A phenylalanine on a loop marks this binding site, flanked by helices and the edge of a strand. The target is a CMP/dCMP-type deaminase domain-containing protein from metagenomes, and the binder is an 87-residue minibinder that meets it with two helices.

Target sequence: MSLFNNDDNSSNEEFFMKKACHLANENVLLGGGPFGCIITDNNDFIIGEGSNLVTLKNDPTLHAEIVAIRDACKKLKTFNLSGSTLYTSCEPCPMCLSAIYWARIDKVFYGNTRGDAKAIGFDDDFIYEEIGKKLDERKLQMVQVCENSAKKSFKLWCEKENKIKY

Starting binder: MDWDSPEGRRLQLDAERYARRLAKAVKERGDDPDERRRLARSVLSLLRFLDEVGLHARNPELRRRLARAAERLGREAERRGLEELMR

Predicted complex (target, then binder):
């Protein structure tokens, strides 16, 4: 049970959100994007932190949420963050939302909206539109090749007896 | 952040309460192999934050309270040998 419950008239969610926002502010001063993220466990203890490292590390996947998920998983030596809550300074983009689902995170709090991010030049409308289209209608060309070769790994997986499912 | 504003003072009080709760958890569960990594990560996060606040916040009473909270948390982590997991 959280020690923040009603005793000191303070919200745990507010504290963690303000901490995520602080990370975002500091990251701008360091030359990165204006995004910060905190992950807590079921006991409301911080298990992961992240800021946007895209330009600082030349990696387009290193959004604050991805960095925080990777931090938590590396430190806890797990790929499963069930029971956790993610606090992010801005509504996750489709990439980060998908990563949050794969990590099994139970709940997300966010500050700025998708529209707020769009207004300052971080626009993910194109990605949302593209995901909703059939494969042959997207601007990104995707071509299926080597179906028989590709199926081999799935056959090996299905035949494996003591695999780690995820 | 204006650490001396009402919002900044609230955040400092919240951080103190979190530090006390975390120190208690470290004392009670810091030897549990299933908890050590999680607790160590939390201690690292909070000690860094408290150090930053201590560099900028000016209220003398709050500064003393946060310094004591950080010192207690660090000592509990040391007693449980969490320092290597905090790297």
């Amino acid at each position: 049970m959280s020690l923040f419950n009603n005793d000191d008239n303070s919200s745990n969610e507010e504290f963690f959100m303000k901490k995520a926002c602080h990370l975002a502010n500091e990251n701008v001063l360091l030359g990165g994007g204006p995004f910060g993220c905190i992950i807590t466990d079921n006991n409301d203890f911080i298990i992961g932190e992240g800021s946007n490292l895209v330009t600082l590390k030349n990696d387009p996947t290193l959004h604050a949420e991805i960095v925080a998920i990777r931090d938590a998983c590396k430190k806890l030596k797990t790929f499963n963050l069930s029971g956790s809550t993610l606090y992010t300074s801005c509504e996750p983009c489709p990439m980060c939302l998908s990563a949050i689902y794969w990590a099994r995170i139970d709940k997300v709090f966010y500050g700025n909206t998708r529209g707020d991010a769009k207004a300052i030049g971080f626009d993910d409308d194109f990605i949302y539109e593209e995901i909703g289209k059939k494969l042959d209608e997207r601007k990104l060309q995707m071509v299926q090749v080597c179906e028989n070769s590709a199926k081999k790994s799935f056959k090996l997986w299905c035949e494996k007896e003591n695999k780690i499912k995820y | 952040m204006d650490w001396d504003s009402p919002e900044g003072r609230r955040l400092q009080l919240d951080a103190e309460r979190y530090a006390r709760r975390l120190a208690k958890a470290v004392k009670e569960r810091g030897d549990d192999p299933d908890e050590r990594r999680r607790l160590a990560r939390s201690v690292l996060s909070l000690l860094r934050f408290l150090d930053e606040v201590g560099l900028h916040a000016r209220n003398p009473e709050l500064r003393r309270r946060l310094a004591r909270a950080a010192e207690r948390l660090g000592r509990e982590a040391e007693r449980r040998g969490l320092e290597e997991l905090m790297r």

All structures and outcomes here are computed predictions, untested by experiment. Each variant carries replacements in the binder and is compared with the baseline, the best design so far.

## Variant 1

Q: Binder R37 lies against target L76 and K77, and binder F49 against target K19 and H22. What does R37→L + F49→A do?

A: Predicted affinity decreases sharply, and no reliable pose emerges. Lost packing along the second helix may be responsible, but the two effects cannot be separated.

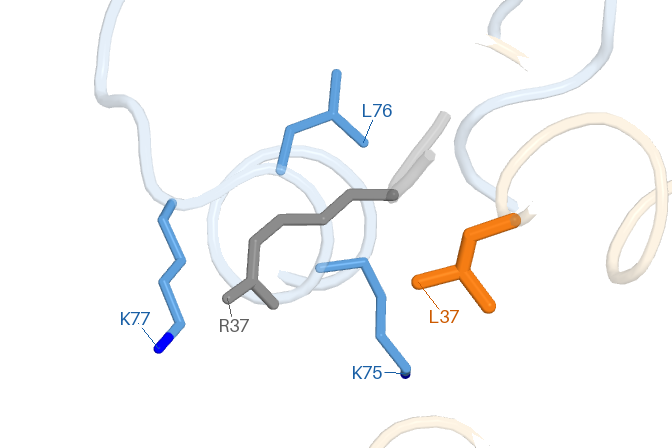
R37→L is overlaid on the earlier pose, with the old side chain gray, the new one orange, and target K75, L76 and K77 blue. Throughout, dashed lines are the polar contacts of just the one model drawn; some don't hold up in repeat predictions, and the text doesn't count them.

## Variant 2

Q: What about F49→N alone, replacing the ring that touches target K19 and H22?

A: Again predicted affinity falls steeply, leaving the binder's placement uncertain. A small polar amide probably cannot match the ring's broad packing surface.

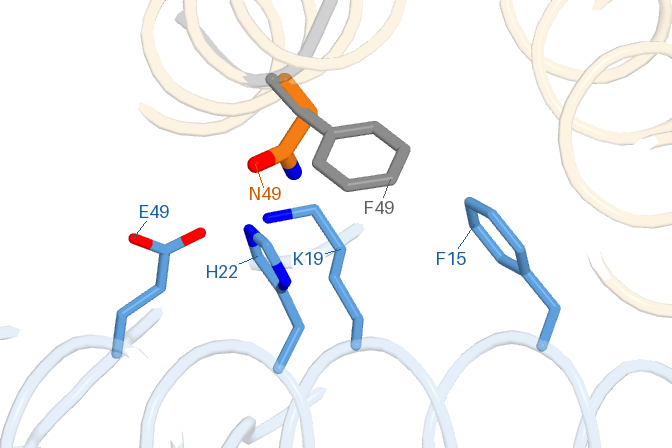
F49→N is overlaid on the earlier pose beside target F15, K19, H22 and E49.

## Variant 3

Q: L11, in the binder's first helix, rests on target F15 and K18. How does L11→F fare?

A: Predicted affinity increases, and this variant becomes the baseline. The ring keeps both contacts and adds target K19, probably covering more of the aromatic surface and the lysines' hydrocarbon stems.

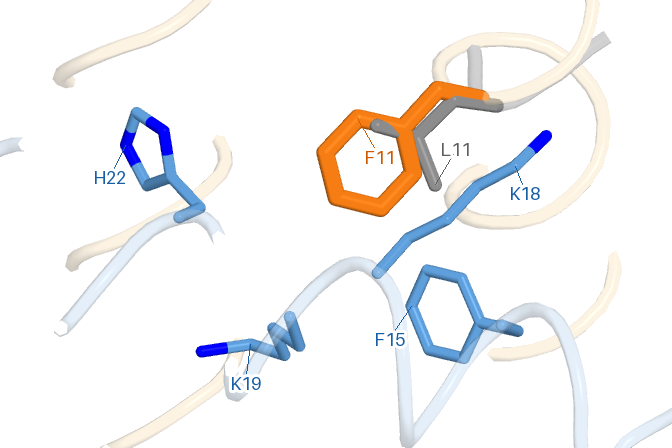
L11→F is shown with target F15, K18, K19 and H22.

## Variant 4

Q: One turn along, binder D14 touches target F15. What follows from D14→Y?

A: Predicted affinity decreases. The tyrosine hydrogen-bonds to target D8 and lies against D8, S11 and N12, but the binder shifts. Although other contacts form, binder F11 leaves target K19 and binder A25 leaves target F45, which may outweigh the gains.

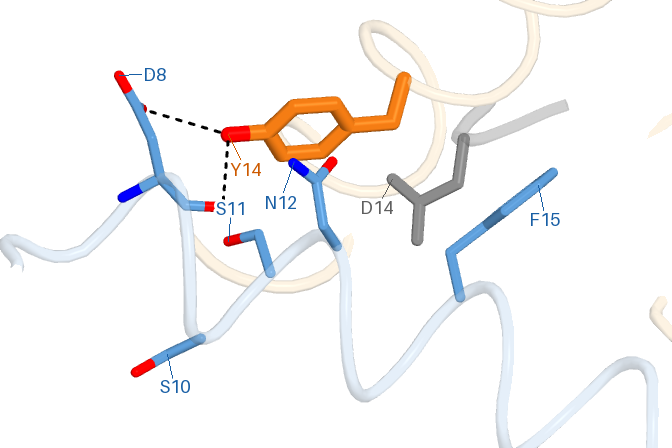
D14→Y is shown with target D8, S11, N12 and F15.

## Variant 5

Q: Binder F11 covers target F15, K18 and K19, while the binder's terminal R87 grazes target K75. What happens with F11→A + R87→S?

A: There is a large decrease in predicted affinity. Alanine hardly reaches target F15 and K18, serine still grazes K75, and binder R41 loses its salt bridge to target E49. Removing the ring is the likelier cause, though it is not isolated here.

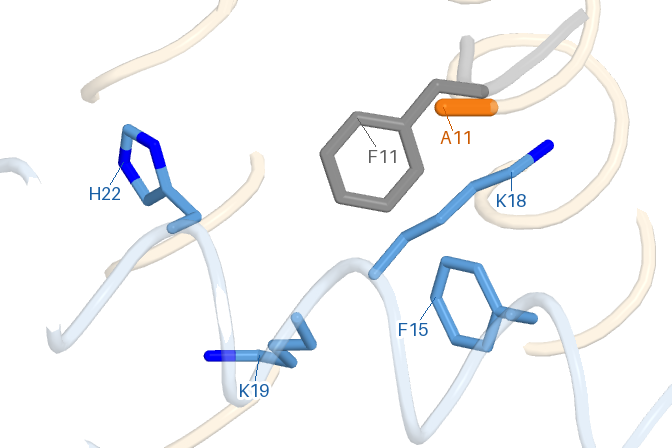
F11→A is shown with target F15, K18, K19 and H22.

## Variant 6

Q: E52, in the binder's second helix, touches and hydrogen-bonds to target H22, near the like-charged target E26. What does E52→A do?

A: Predicted affinity drops greatly. Alanine only brushes target H22, and binder W3 loses that histidine too, among other contact changes. The glutamate's hold on H22 seems to outweigh any repulsion.

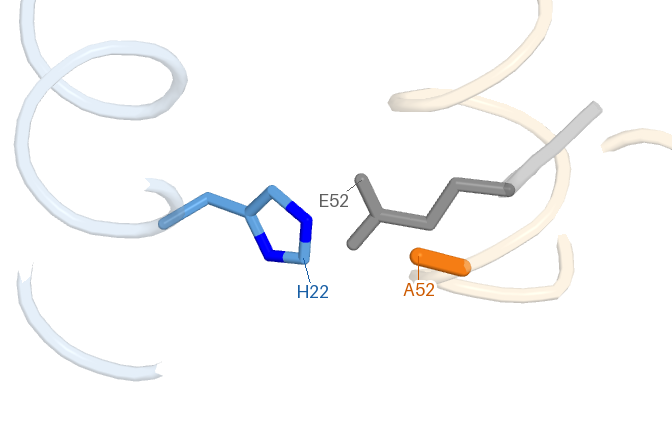
E52→A is shown beside target H22, with the old binder overlaid on the new pose.

## Variant 7

Q: Binder S45, in the second helix, sits on target I46 and hydrogen-bonds to target E49. How does S45→M compare?

A: It decreases predicted affinity. Methionine stretches along target I46 through E49, but the hydrogen bond disappears, as does the salt bridge from binder R41 to target E49. Extra packing apparently cannot repay the loss of these polar partners.

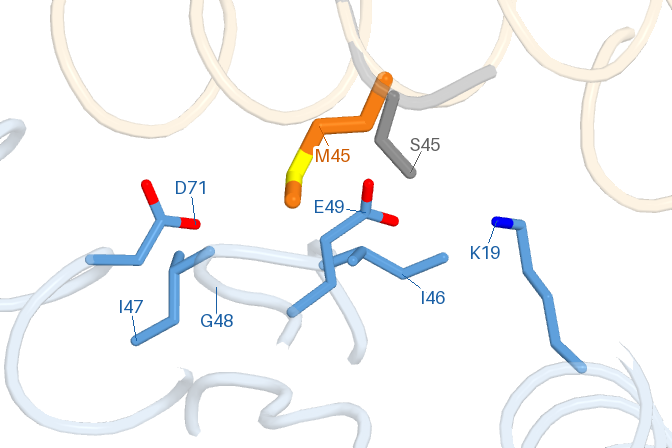
S45→M is shown with target I46, I47, G48 and E49.

## Variant 8

Q: Neither binder E35, in a loop, nor binder D51, in the second helix, steadily contacts the target. What comes of E35→V + D51→A?

A: Predicted affinity increases, and both replacements join F11 in the baseline. Neither new residue makes steady contact. Binder E52 gains packing with target E26, while binder R38 and F49 lose packing with target D41 and K19, respectively. These contacts do not explain the gain; alanine's helix preference or the removal of two negative charges might contribute.

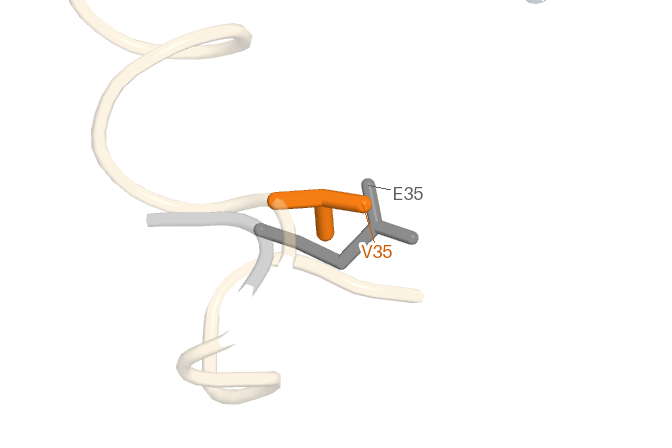
E35→V is shown with no target residue near enough to draw.

## Variant 9

Q: L22, in the binder's first helix, leans on the target's loop phenylalanine, F45. What is the effect of L22→H?

A: Predicted affinity goes down. Histidine still touches target F45, while contacts elsewhere rearrange. Its polar ring may suit this hydrophobic partner less well than leucine does.

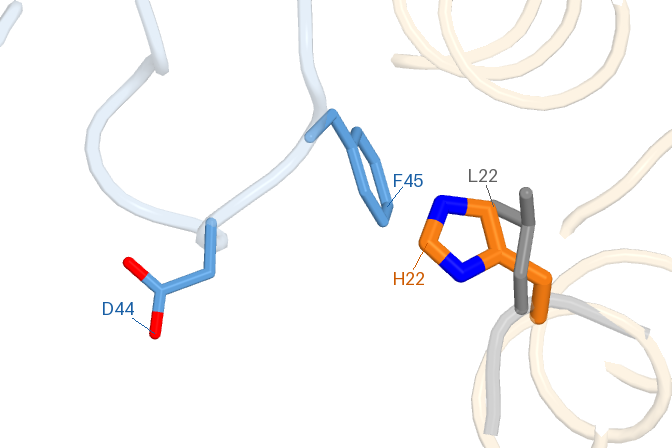
L22→H is shown with target D44 and F45.

## Variant 10

Q: Binder F49 now rests on target H22. What does F49→Q bring?

A: A decrease in predicted affinity follows. Glutamine hydrogen-bonds to target K19 but gives up the packing on H22. As with asparagine, an amide seems a poor substitute for the ring.

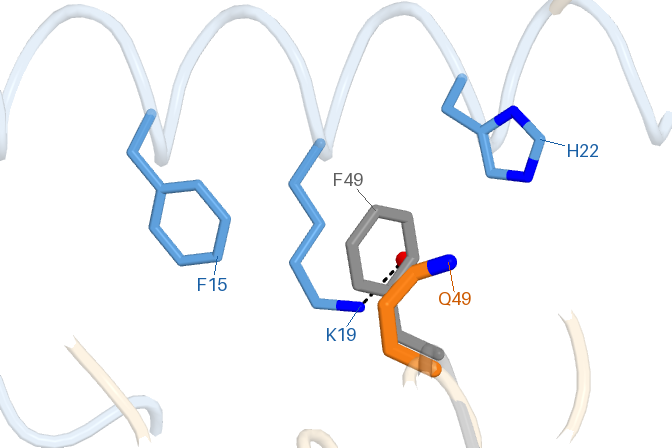
F49→Q is shown with target F15, K19 and H22.

## Variant 11

Q: In this baseline, binder F11 spans target F15, K18, K19 and H22. How does F11→P fare?

A: Predicted affinity decreases sharply. Proline scarcely meets target F15 and K18, and binder R41 loses packing with target I47 and E49. Besides covering less surface, proline may distort the first helix.

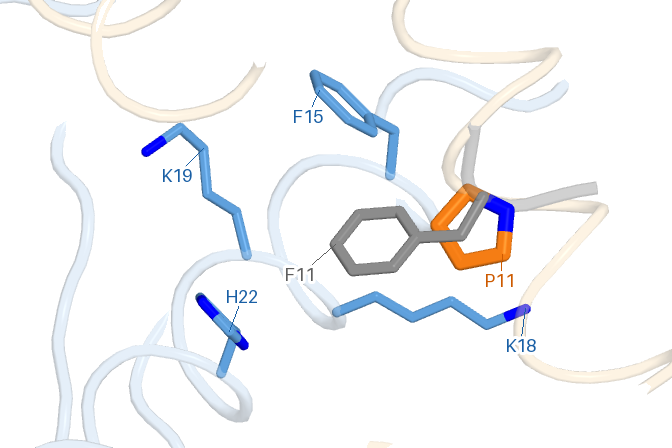
F11→P is shown with target F15, K18, K19 and H22.

## Variant 12

Q: What if F11→D replaces the ring on those same four target residues?

A: The predicted affinity is far lower. Aspartate forms a salt bridge with target K18, but the ring's packing is gone, and binder A15 leaves target F15. Despite its lysines, this patch appears to favor nonpolar coverage over charge pairing.

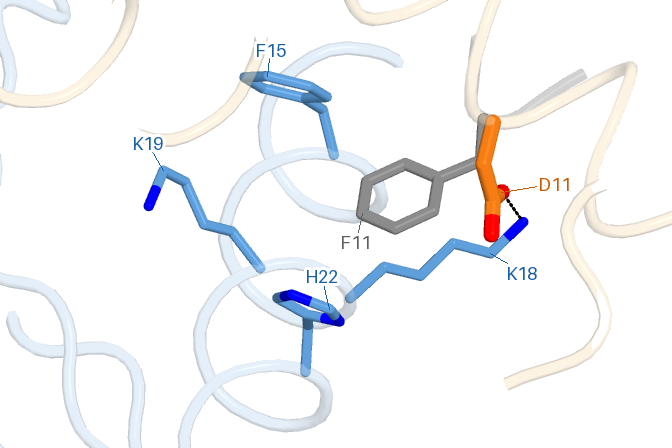
F11→D is shown with target F15, K18, K19 and H22.

## Variant 13

Q: Binder R37 touches target L76 and K77. Binder S42, also in the second helix, nestles against target F45 and I46 and hydrogen-bonds to the I46 backbone. What does R37→K + S42→F do?

A: Predicted affinity falls steeply, with no dependable pose. Lysine preserves the charge, whereas phenylalanine removes a hydroxyl and adds bulk where the backbones meet. Crowding is plausible, though either replacement could contribute.

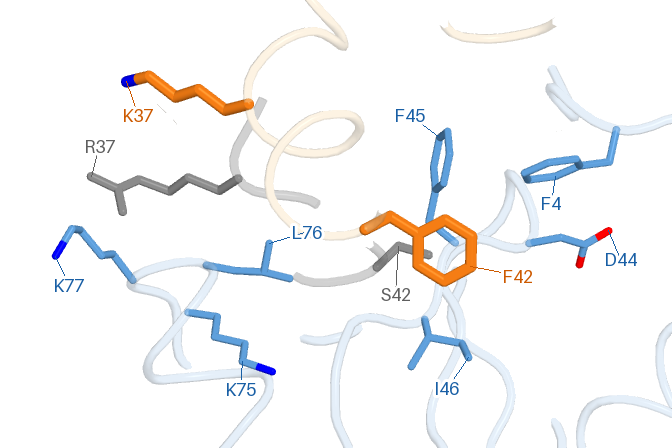
R37→K + S42→F is shown with target F45, I46, L76 and K77.

## Variant 14

Q: Binder R38 forms a salt bridge with target D41 and touches target F45, I47 and L76, while binder S42 bonds to target I46. What about R38→F + S42→V?

A: This pair greatly decreases predicted affinity, and the pose is unresolved. Neither new side chain can supply the old polar interactions, and branched valine may fit poorly. Their shares of the loss are unknown.

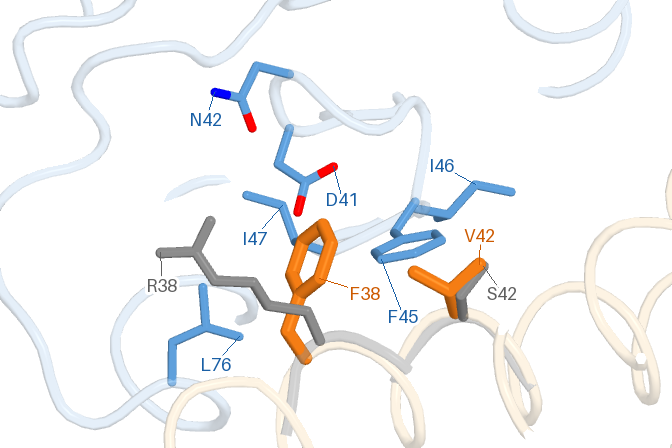
R38→F + S42→V is overlaid on the earlier pose beside target D41, F45, I46, I47 and L76.

## Variant 15

Q: Binder L22 meets target F45, and binder F49 meets target H22. How does L22→F + F49→Y compare?

A: Predicted affinity decreases by a wide margin, and no trustworthy contacts can be assigned. Both side chains grow, so either might crowd the interface.

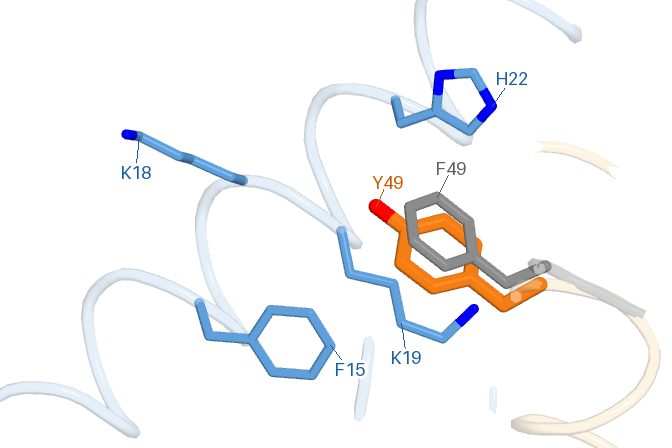
F49→Y is shown with target F15, K18, K19 and H22.

## Variant 16

Q: Y18, in the binder's first helix, lies on target F15, F16 and I46 and hydrogen-bonds to the target backbone at D44 and I46. What follows from Y18→H?

A: Predicted affinity decreases. Histidine keeps target F15 and F16 and hydrogen-bonds to target N12, but loses D44 and I46. It is probably too short to bridge the target's helix and loop.

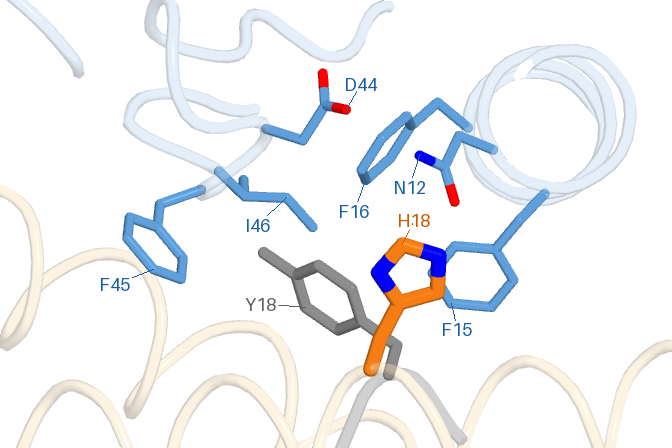
Y18→H is shown with target N12, F15, F16, D44 and I46.

## Variant 17

Q: E7, early in the binder's first helix, grazes target K18, and binder F49 rests on target H22. What does E7→R + F49→Y do?

A: Predicted affinity drops sharply, and the binder has no reliable placement. Arginine may repel target K18, or the added hydroxyl may fit badly. Both variants with binder Y49 fare poorly, but neither isolates it.

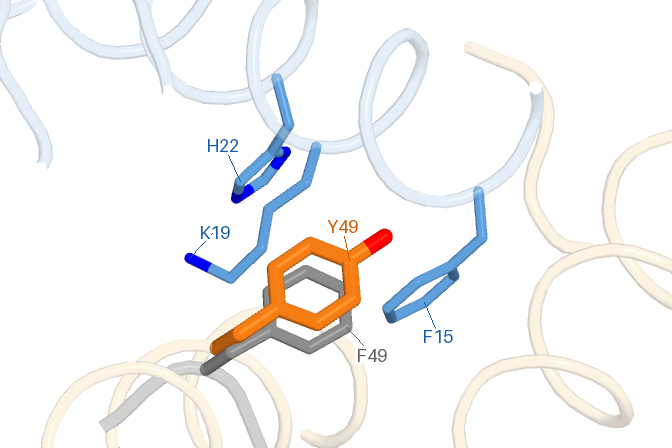
F49→Y is shown with target F15, K19 and H22.

## What the predictions favor

The best design is variant 8, carrying L11→F + E35→V + D51→A. Its predicted affinity is far above that of the start, and its interface is modelled with confidence.

Final binder: MDWDSPEGRRFQLDAERYARRLAKAVKERGDDPDVRRRLARSVLSLLRFLAEVGLHARNPELRRRLARAAERLGREAERRGLEELMR

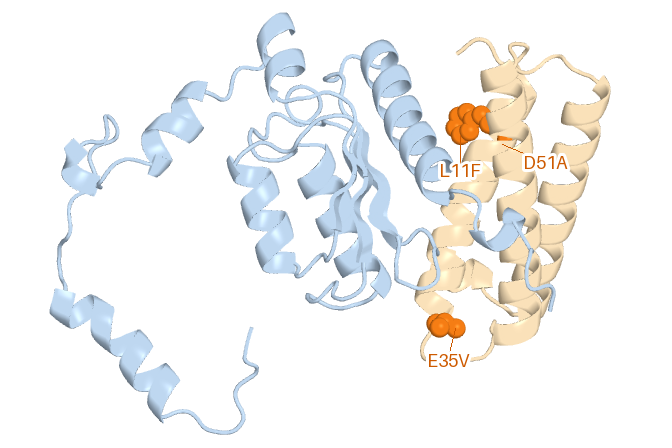
The final complex shows the target in pale blue and the binder in pale orange, with side chains changed from the start as orange spheres.

Along the target helix bearing F15 and H22, the predictions favor phenylalanine at binder positions 11 and 49 and a hydrogen-bonding glutamate at 52. Toward the target loop, they favor tyrosine at binder position 18 to reach the backbone, and leucine at 22 against target F45.

Beside target I46 and E49, small hydrogen-bonding serines appear to suit binder positions 42 and 45. Binder R38 and R41 supply modelled salt bridges, although positions 38 and 42 change only in paired replacements and 41 is never varied. Away from the interface, binder V35 and A51 are favored as a pair.

The predictions discourage trading the phenylalanines for small or polar residues, adding bulk where the binder passes close to target I46, and giving up existing hydrogen bonds to gain packing or relieve a nearby like charge.